A helical minibinder against RuvC

An arginine stands out from the largely nonpolar helical surface considered here. It belongs to the target, the crossover junction endodeoxyribonuclease RuvC from the Patescibacteria group, which was paired with a 67-residue minibinder. Every structure was computed and every effect inferred by comparing predicted interfaces; nothing was measured.

Target sequence: MKVLGLDPGTHRVGWGVIEGNALKQNLLASGCLELPPHTELGVYLQAIYANTKNLLDTYKPDLVAIEKLFFQKNLKTAISVAQARGVMLLAISELGYSVVELSPNTIKSAVTGNGAANKKDVARMVGLLLGSQKERLDDTSDALGAAISALVMNKI

Starting binder: SPFTEEEKEEILILIRQIMILAKDIKEDIAENGKASSSDLNMLKNLLKKLYKNSPDAYAIVIEVISQ

Predicted starting complex, target first:
Amino acid sequence: MKVLGLDPGTHRVGWGVIEGNALKQNLLASGCLELPPHTELGVYLQAIYANTKNLLDTYKPDLVAIEKLFFQKNLKTAISVAQARGVMLLAISELGYSVVELSPNTIKSAVTGNGAANKKDVARMVGLLLGSQKERLDDTSDALGAAISALVMNKI
Amino acid sequence: SPFTEEEKEEILILIRQIMILAKDIKEDIAENGKASSSDLNMLKNLLKKLYKNSPDAYAIVIEVISQ
């Protein structure tokens, strides 16, 4: 099964594509969409939409995994992430792909065995499970963690 | 078997995670003389979860990783 993981940020989108099952996951590709600081919101959202469609057309995943929007201390950040997620979900739905939304605790538990794990432990375990270099995972570990969690929780 | 297919798969996933992490910890000890406290704590948490799911699987895995 092929899974595309997505991690929307304020000015950055991490993504990763894995293939496998609950017992074995292989990294196919990963990357990060970055735009210059202070990029106008409409331009950023257009780039997210185009990038999401391009990833879906290129990799044709069986499933898209995205972390559920969690309560954030900074309201401005929460709104920005929600806008990015909305644009991603629109692209996914428009092209007819399936999506699973995963809680942070589900991702942490699936990857590390501990639902209260910190991000460093999640990134560490993502690297070990995929056999990937640490540097490449700094911007993509959350997207890859979501994708791994989808395979671990989806037993087909 | 007393386990459902879902329960068996959960046990196998835990075993894989433990074996991968334990291998890396052993390599770190061989190369650097010690393991990180973060890695050891993560291994401890995975082993606790394995024990809750299957004390028999835990006993086998402890023997294997202790070599």

That arginine, target R124, formed salt bridges with binder D24, D28 and D39. The binder's first helix ran from the target loop holding A22 and L23 across A110, V111, M125 and L128, while its second faced target T112, G113 and D121. Each trial edited the reference, meaning the best design so far.

Trial 1 combined R16->H and L46->Q, and predicted binding was greatly diminished. Binder R16, in the first helix, had hydrogen-bonded to target Q25 and the backbone of L23 and L129, while L46, in the second, lay against target T112. Histidine lacks arginine's reach and glutamine is polar, so either could have hurt, but the model could not place the variant reliably.

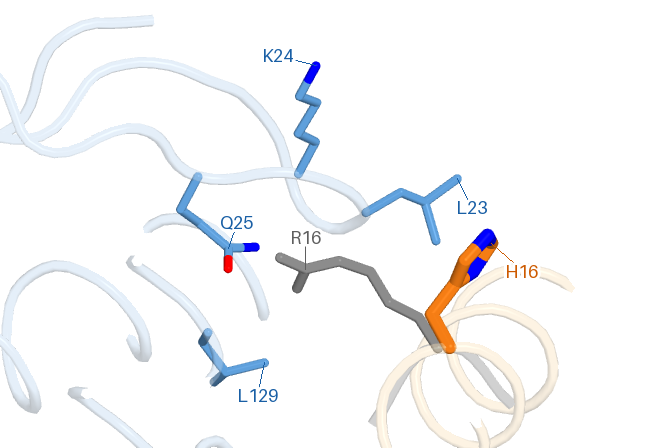
R16->H laid onto the earlier pose near target L23, Q25 and L129, with the old side chain gray, the new one orange and target residues blue. Each close-up shows one of several predicted models, with close polar atoms joined by dashes; only those that persist from model to model count as bonds in the text.

In trial 2, following I13->V and E27->K, the modelled complex was more stable. The binder's valine kept isoleucine's contacts with target A22 and L23 and added V152, while position 27 made no lasting contact either way. Binder L21 and L46 gained packing on target M125 and G113, and Q17 lost its hydrogen bond to target V111. The helices may have settled differently, though neither edit was tested alone. Both were carried forward.

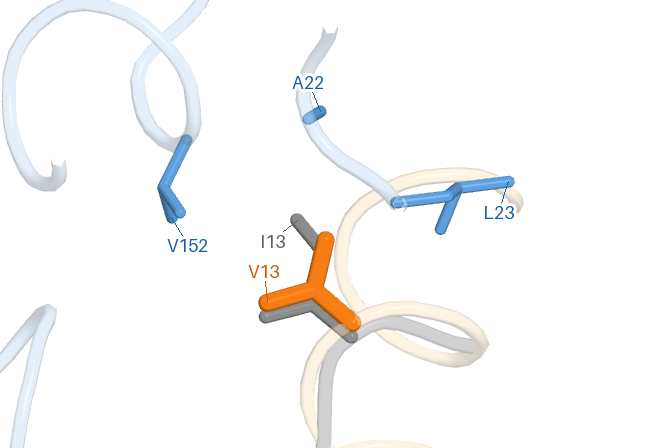
I13->V beside target A22, L23 and V152.

In trial 3, the N45->L variant ranked below the reference for predicted binding. The second-helix asparagine had only grazed target G113 and N114. Leucine packed on N114, and binder Q17 regained its bond to V111, but binder L46 lost contact with G113. A nonpolar side chain may have gained little against this polar loop.

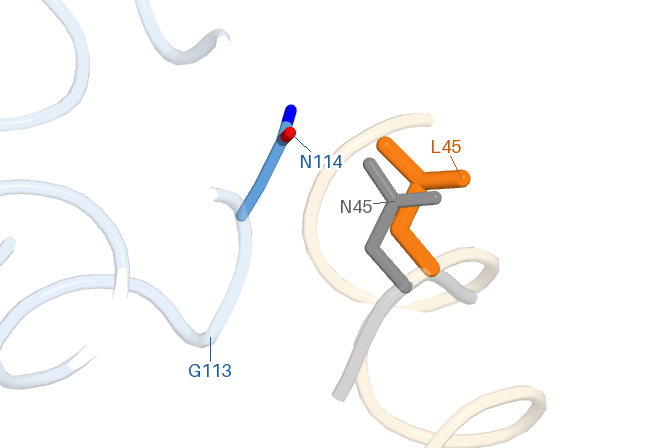
N45->L beside target G113 and N114.

Trial 4 paired V13->Y with L21->E, and the computed interface was far worse, with no dependable binding arrangement. Binder V13 had nestled against target A22, L23 and V152, and L21 against target M125. A bulky ring could have crowded the first site, or a charge could have disturbed the second.

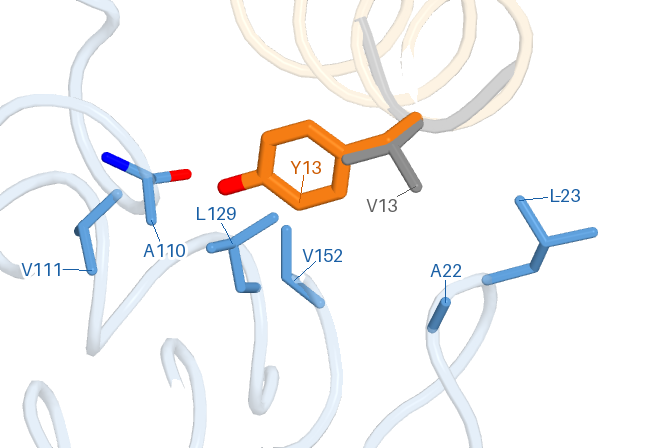
V13->Y laid onto the earlier pose near target A22, L23 and V152.

In trial 5, R16->E with L21->Q was predicted to make the binder far less potent, and its position became uncertain. Glutamate could not donate the hydrogen bonds that arginine had offered the target backbone, and glutamine put a polar group where leucine had met target M125. The two effects could not be separated.

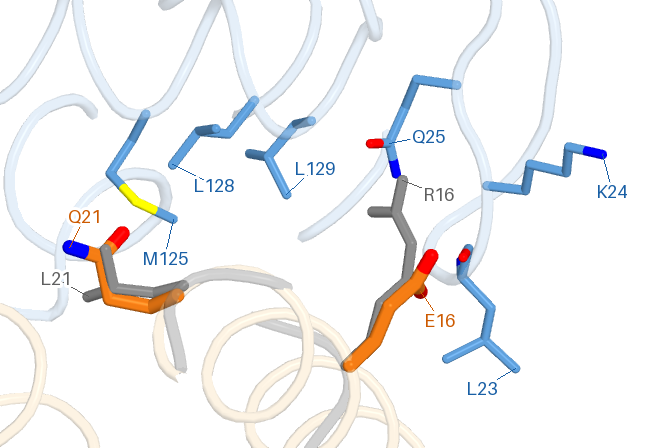
R16->E and L21->Q laid onto the earlier pose near target L23, Q25, M125 and L129.

With R16->T and D39->W in trial 6, the binder was expected to bind much less tightly. Threonine was probably too short to bridge target L23 and L129, and tryptophan removed the second helix's salt bridge to target R124. No trustworthy pose remained.

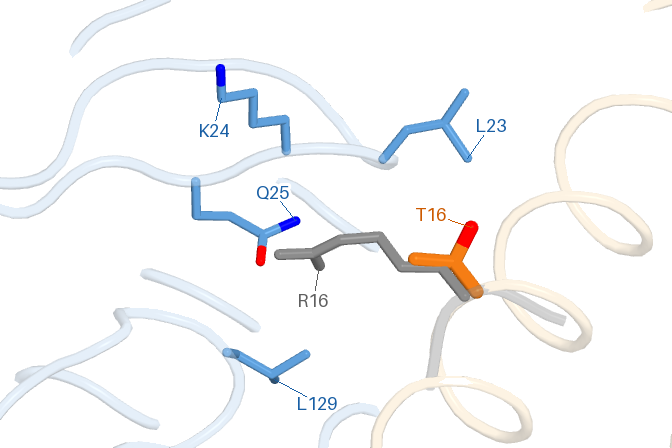
R16->T near target L23, Q25 and L129.

Trial 7 made the single edit L12->I, and predicted binding fell sharply, leaving the binder without a reliable placement. This first-helix leucine had rested on target L23. Isoleucine is equally large but branches nearer the backbone, which might have upset that fit or the helix itself. The contacts did not explain so large an effect.

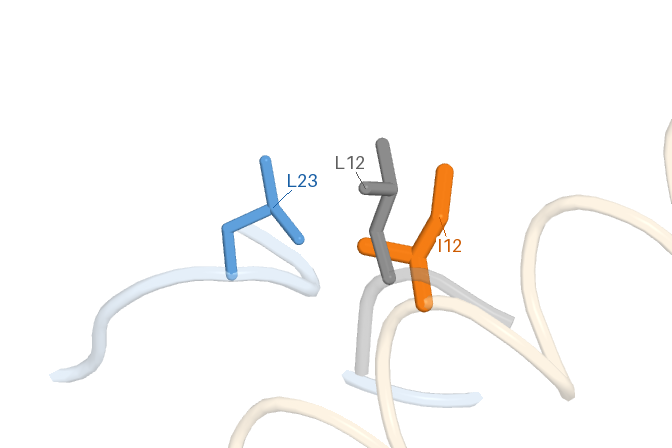
L12->I beside target L23.

Following E9->I in trial 8, the complex was computed to be more stable. Early in the first helix, glutamate had touched target A22 and hydrogen-bonded to target N154. Isoleucine instead packed on target K155. Lysine has a long hydrocarbon stem, and nonpolar contact there apparently outweighed the lost hydrogen bond. The edit joined the reference.

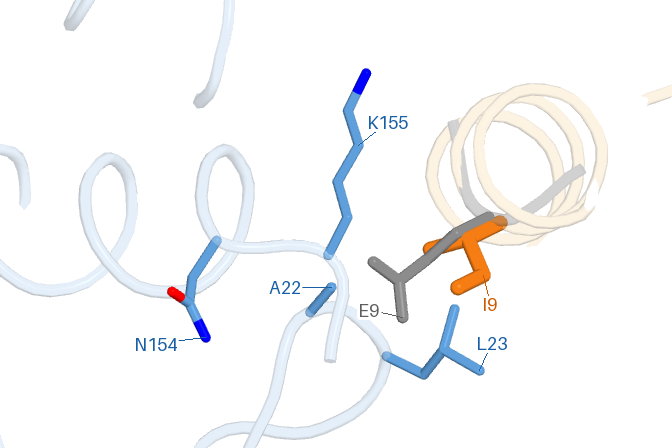
E9->I among target A22, L23, N154 and K155.

In trial 9, the variant with Q17->Y and D28->F ranked above the reference for predicted binding. Midway along the first helix, tyrosine kept glutamine's hydrogen bond to the target A110 backbone and extended its packing from M125 to A110, V111 and L129. F28 gave up the salt bridge to target R124 and found no lasting partner, while binder L21 and L46 lost contact with target M125 and T112. The ring's broader packing plausibly offset these losses. Both edits were kept.

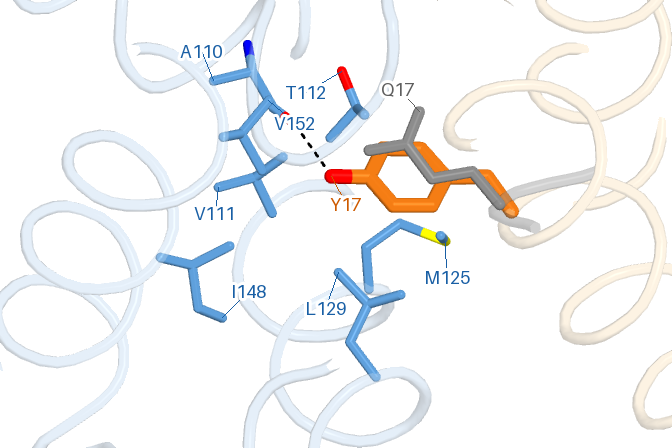
Q17->Y among target A110, V111, M125 and L129.

Trial 10 introduced R16->M and K49->H, and the modelled interface was much worse, with no credible pose. Methionine offered length without arginine's hydrogen-bond donors. Histidine shortened a second-helix lysine that had packed on target G113 and bonded to its backbone. Either loss could have mattered.

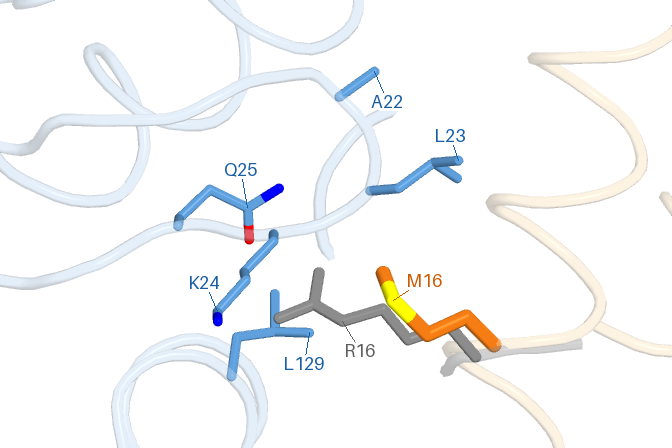
R16->M near target L23, Q25 and L129.

In trial 11, Y17->H was predicted to lower the binder's potency. Histidine bonded to the backbone of both target A110 and V111 and still touched M125 and L129, but it no longer packed on A110 or V111. Binder L21 and L46 regained their contacts with M125 and T112. Since this edit came alone, it suggested that the larger ring was worth more than an extra hydrogen bond.

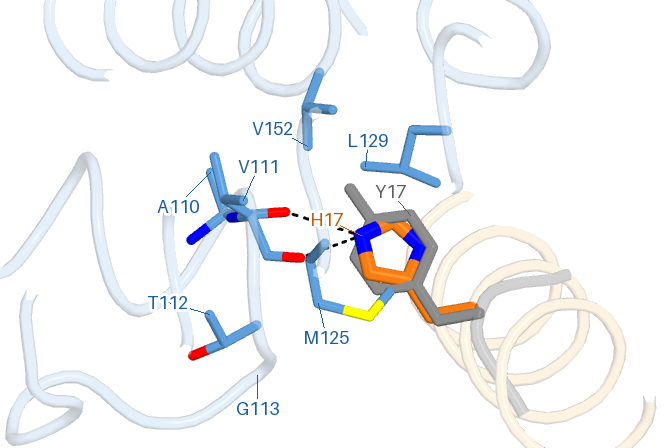
Y17->H among target A110, V111, M125 and L129.

With D39->T and L46->E in trial 12, much weaker binding was expected, and the model found no convincing arrangement. Threonine removed the charge that had paired with target R124. Glutamate added one where leucine had only brushed target T112 and G113, and it may have lacked a partner there.

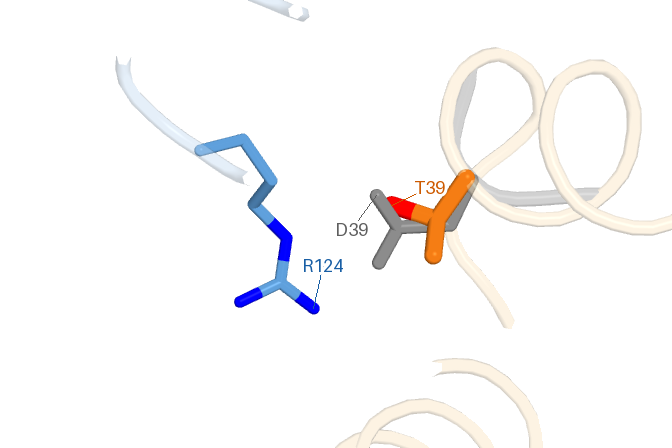
D39->T laid onto the earlier pose near target R124.

Trial 13 combined Y17->I and L46->T, and predicted binding dropped steeply. Isoleucine touched only target T112, giving up tyrosine's hydrogen bond and its packing on target A110, V111, M125 and L129. Binder T46 gained a bond to the T112 backbone, which apparently could not compensate.

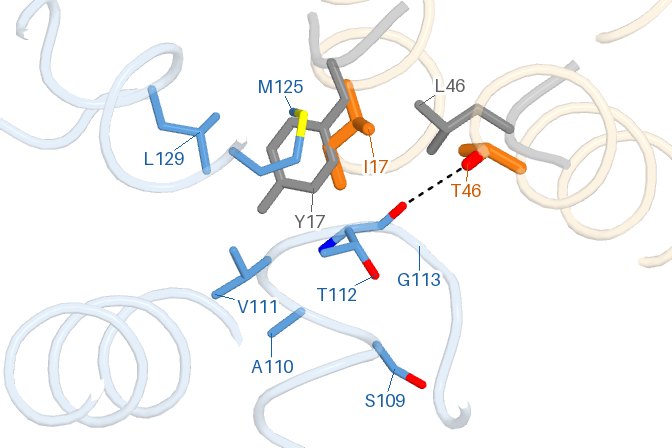
Y17->I and L46->T near target A110, V111, T112 and M125.

In trial 14, following V13->I and D24->A, the predicted complex was more stable. Binder position 13 regained its original isoleucine and, like the valine in the reference, touched target A22. Further along that helix, alanine kept aspartate's contact with target L128 but lost the salt bridge to R124. Alanine favors helices and may have suited a leucine neighbor, but the contacts offered no clear explanation. Both edits were carried forward.

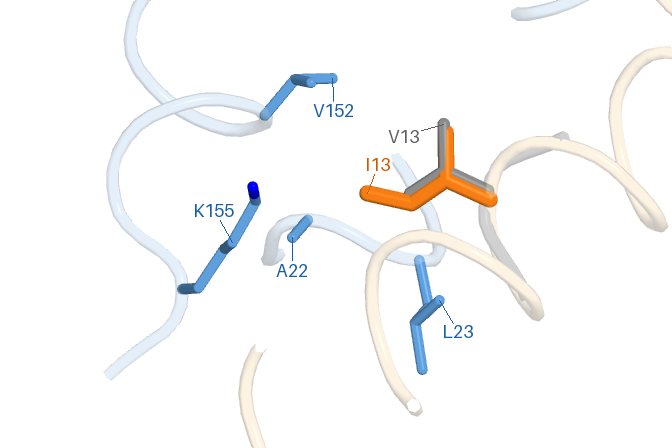
V13->I near target A22, L23 and V152.

In trial 15, the variant with Y17->Q and K49->A ranked lower for predicted binding than the reference. Glutamine bonded to the target A110 and V111 backbone but packed only on M125, and alanine lost lysine's hydrogen bond to target G113. Binder I13, L21 and L46 picked up contacts, seemingly too little to repay one or both losses.

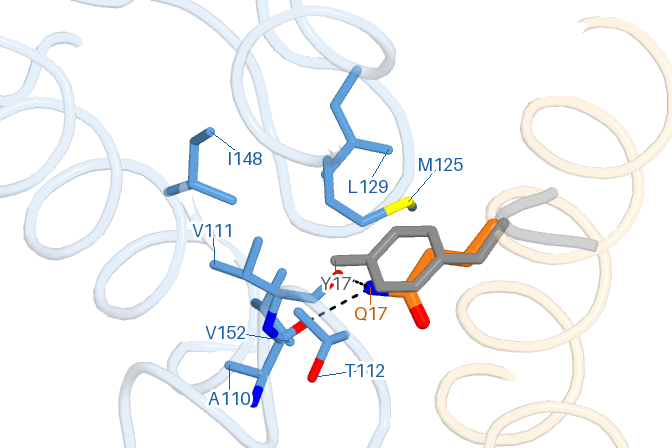
Y17->Q among target A110, V111, M125 and L129.

Trial 16 paired Y17->F with N45->H, and the computed interface was worse. Phenylalanine packed on target A110, V111, M125 and L129 but had no hydroxyl to bond to the A110 backbone. Binder H45 packed on target N114, which asparagine had only skimmed, and bonded to the G113 backbone. The missing hydroxyl was a plausible cause, although the histidine could also have contributed.

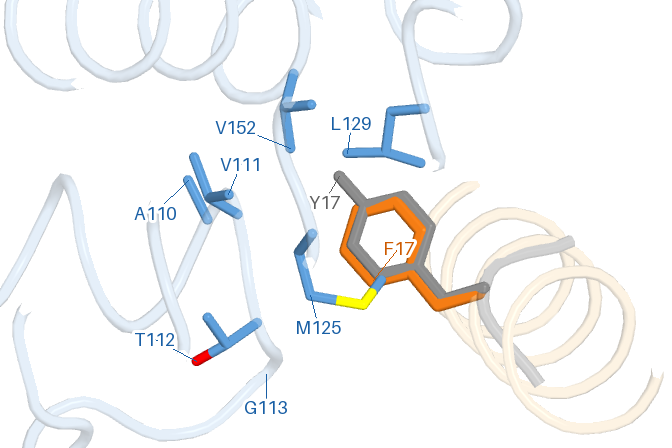
Y17->F among target A110, V111, M125 and L129.

In trial 17, E6->Q with Y17->M was predicted to leave the binder less potent. Binder position 6 lost a marginal contact with target K155. Methionine packed on target V111, T112 and M125 but lost L129 and the hydrogen bond to A110, probably the greater cost. New contacts from binder L21 to M125 and K49 to target S109 did not rescue it.

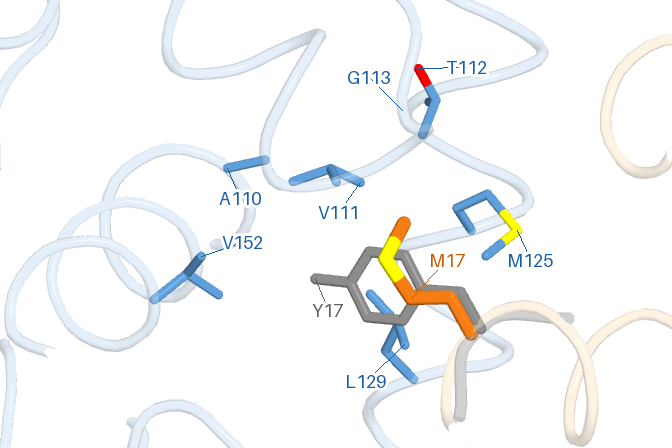
Y17->M among target A110, V111, T112 and M125.

The best design was the one from trial 14, carrying E9->I, Q17->Y, D24->A, E27->K and D28->F. Its predicted binding was far better than that of the starting binder, and its interface was modelled with confidence.

Final binder: SPFTEEEKIEILILIRYIMILAKAIKKFIAENGKASSSDLNMLKNLLKKLYKNSPDAYAIVIEVISQ

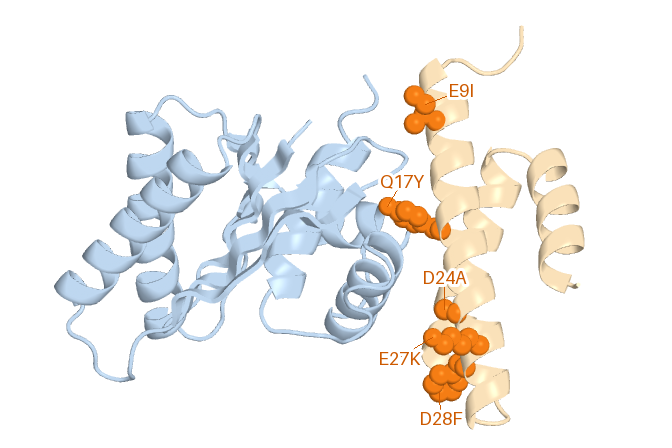
The final complex, with the target pale blue, the binder pale orange and side chains that differ from the start as orange spheres.

The predictions favored a first helix that laid nonpolar side chains along the target: binder I9 against L23 and K155, L12 against L23, I13 against A22, and I20 and A24 against L128. At binder position 17 they favored tyrosine, which combined broad packing on target V111, M125 and L129 with a hydrogen bond to the A110 backbone. At position 16 they favored arginine, whose long, hydrogen-donating side chain reached target L23, Q25 and L129. Every variant lacking it fared far worse, though each carried a second edit.

On the second helix, the favored design kept binder S38 bonded to target D121, M42 packed on D121, R124 and M125, and K49 bonded to the G113 backbone. Target R124 retained D39 as its acidic partner, while the salt bridges from positions 24 and 28 appeared dispensable. The predictions argued against isoleucine at binder position 12, leucine at 45 and smaller side chains at 17. On the weaker evidence of paired edits, they also discouraged a bulky ring at 13, polar replacements for L21 and L46, and loss of the charge at 39.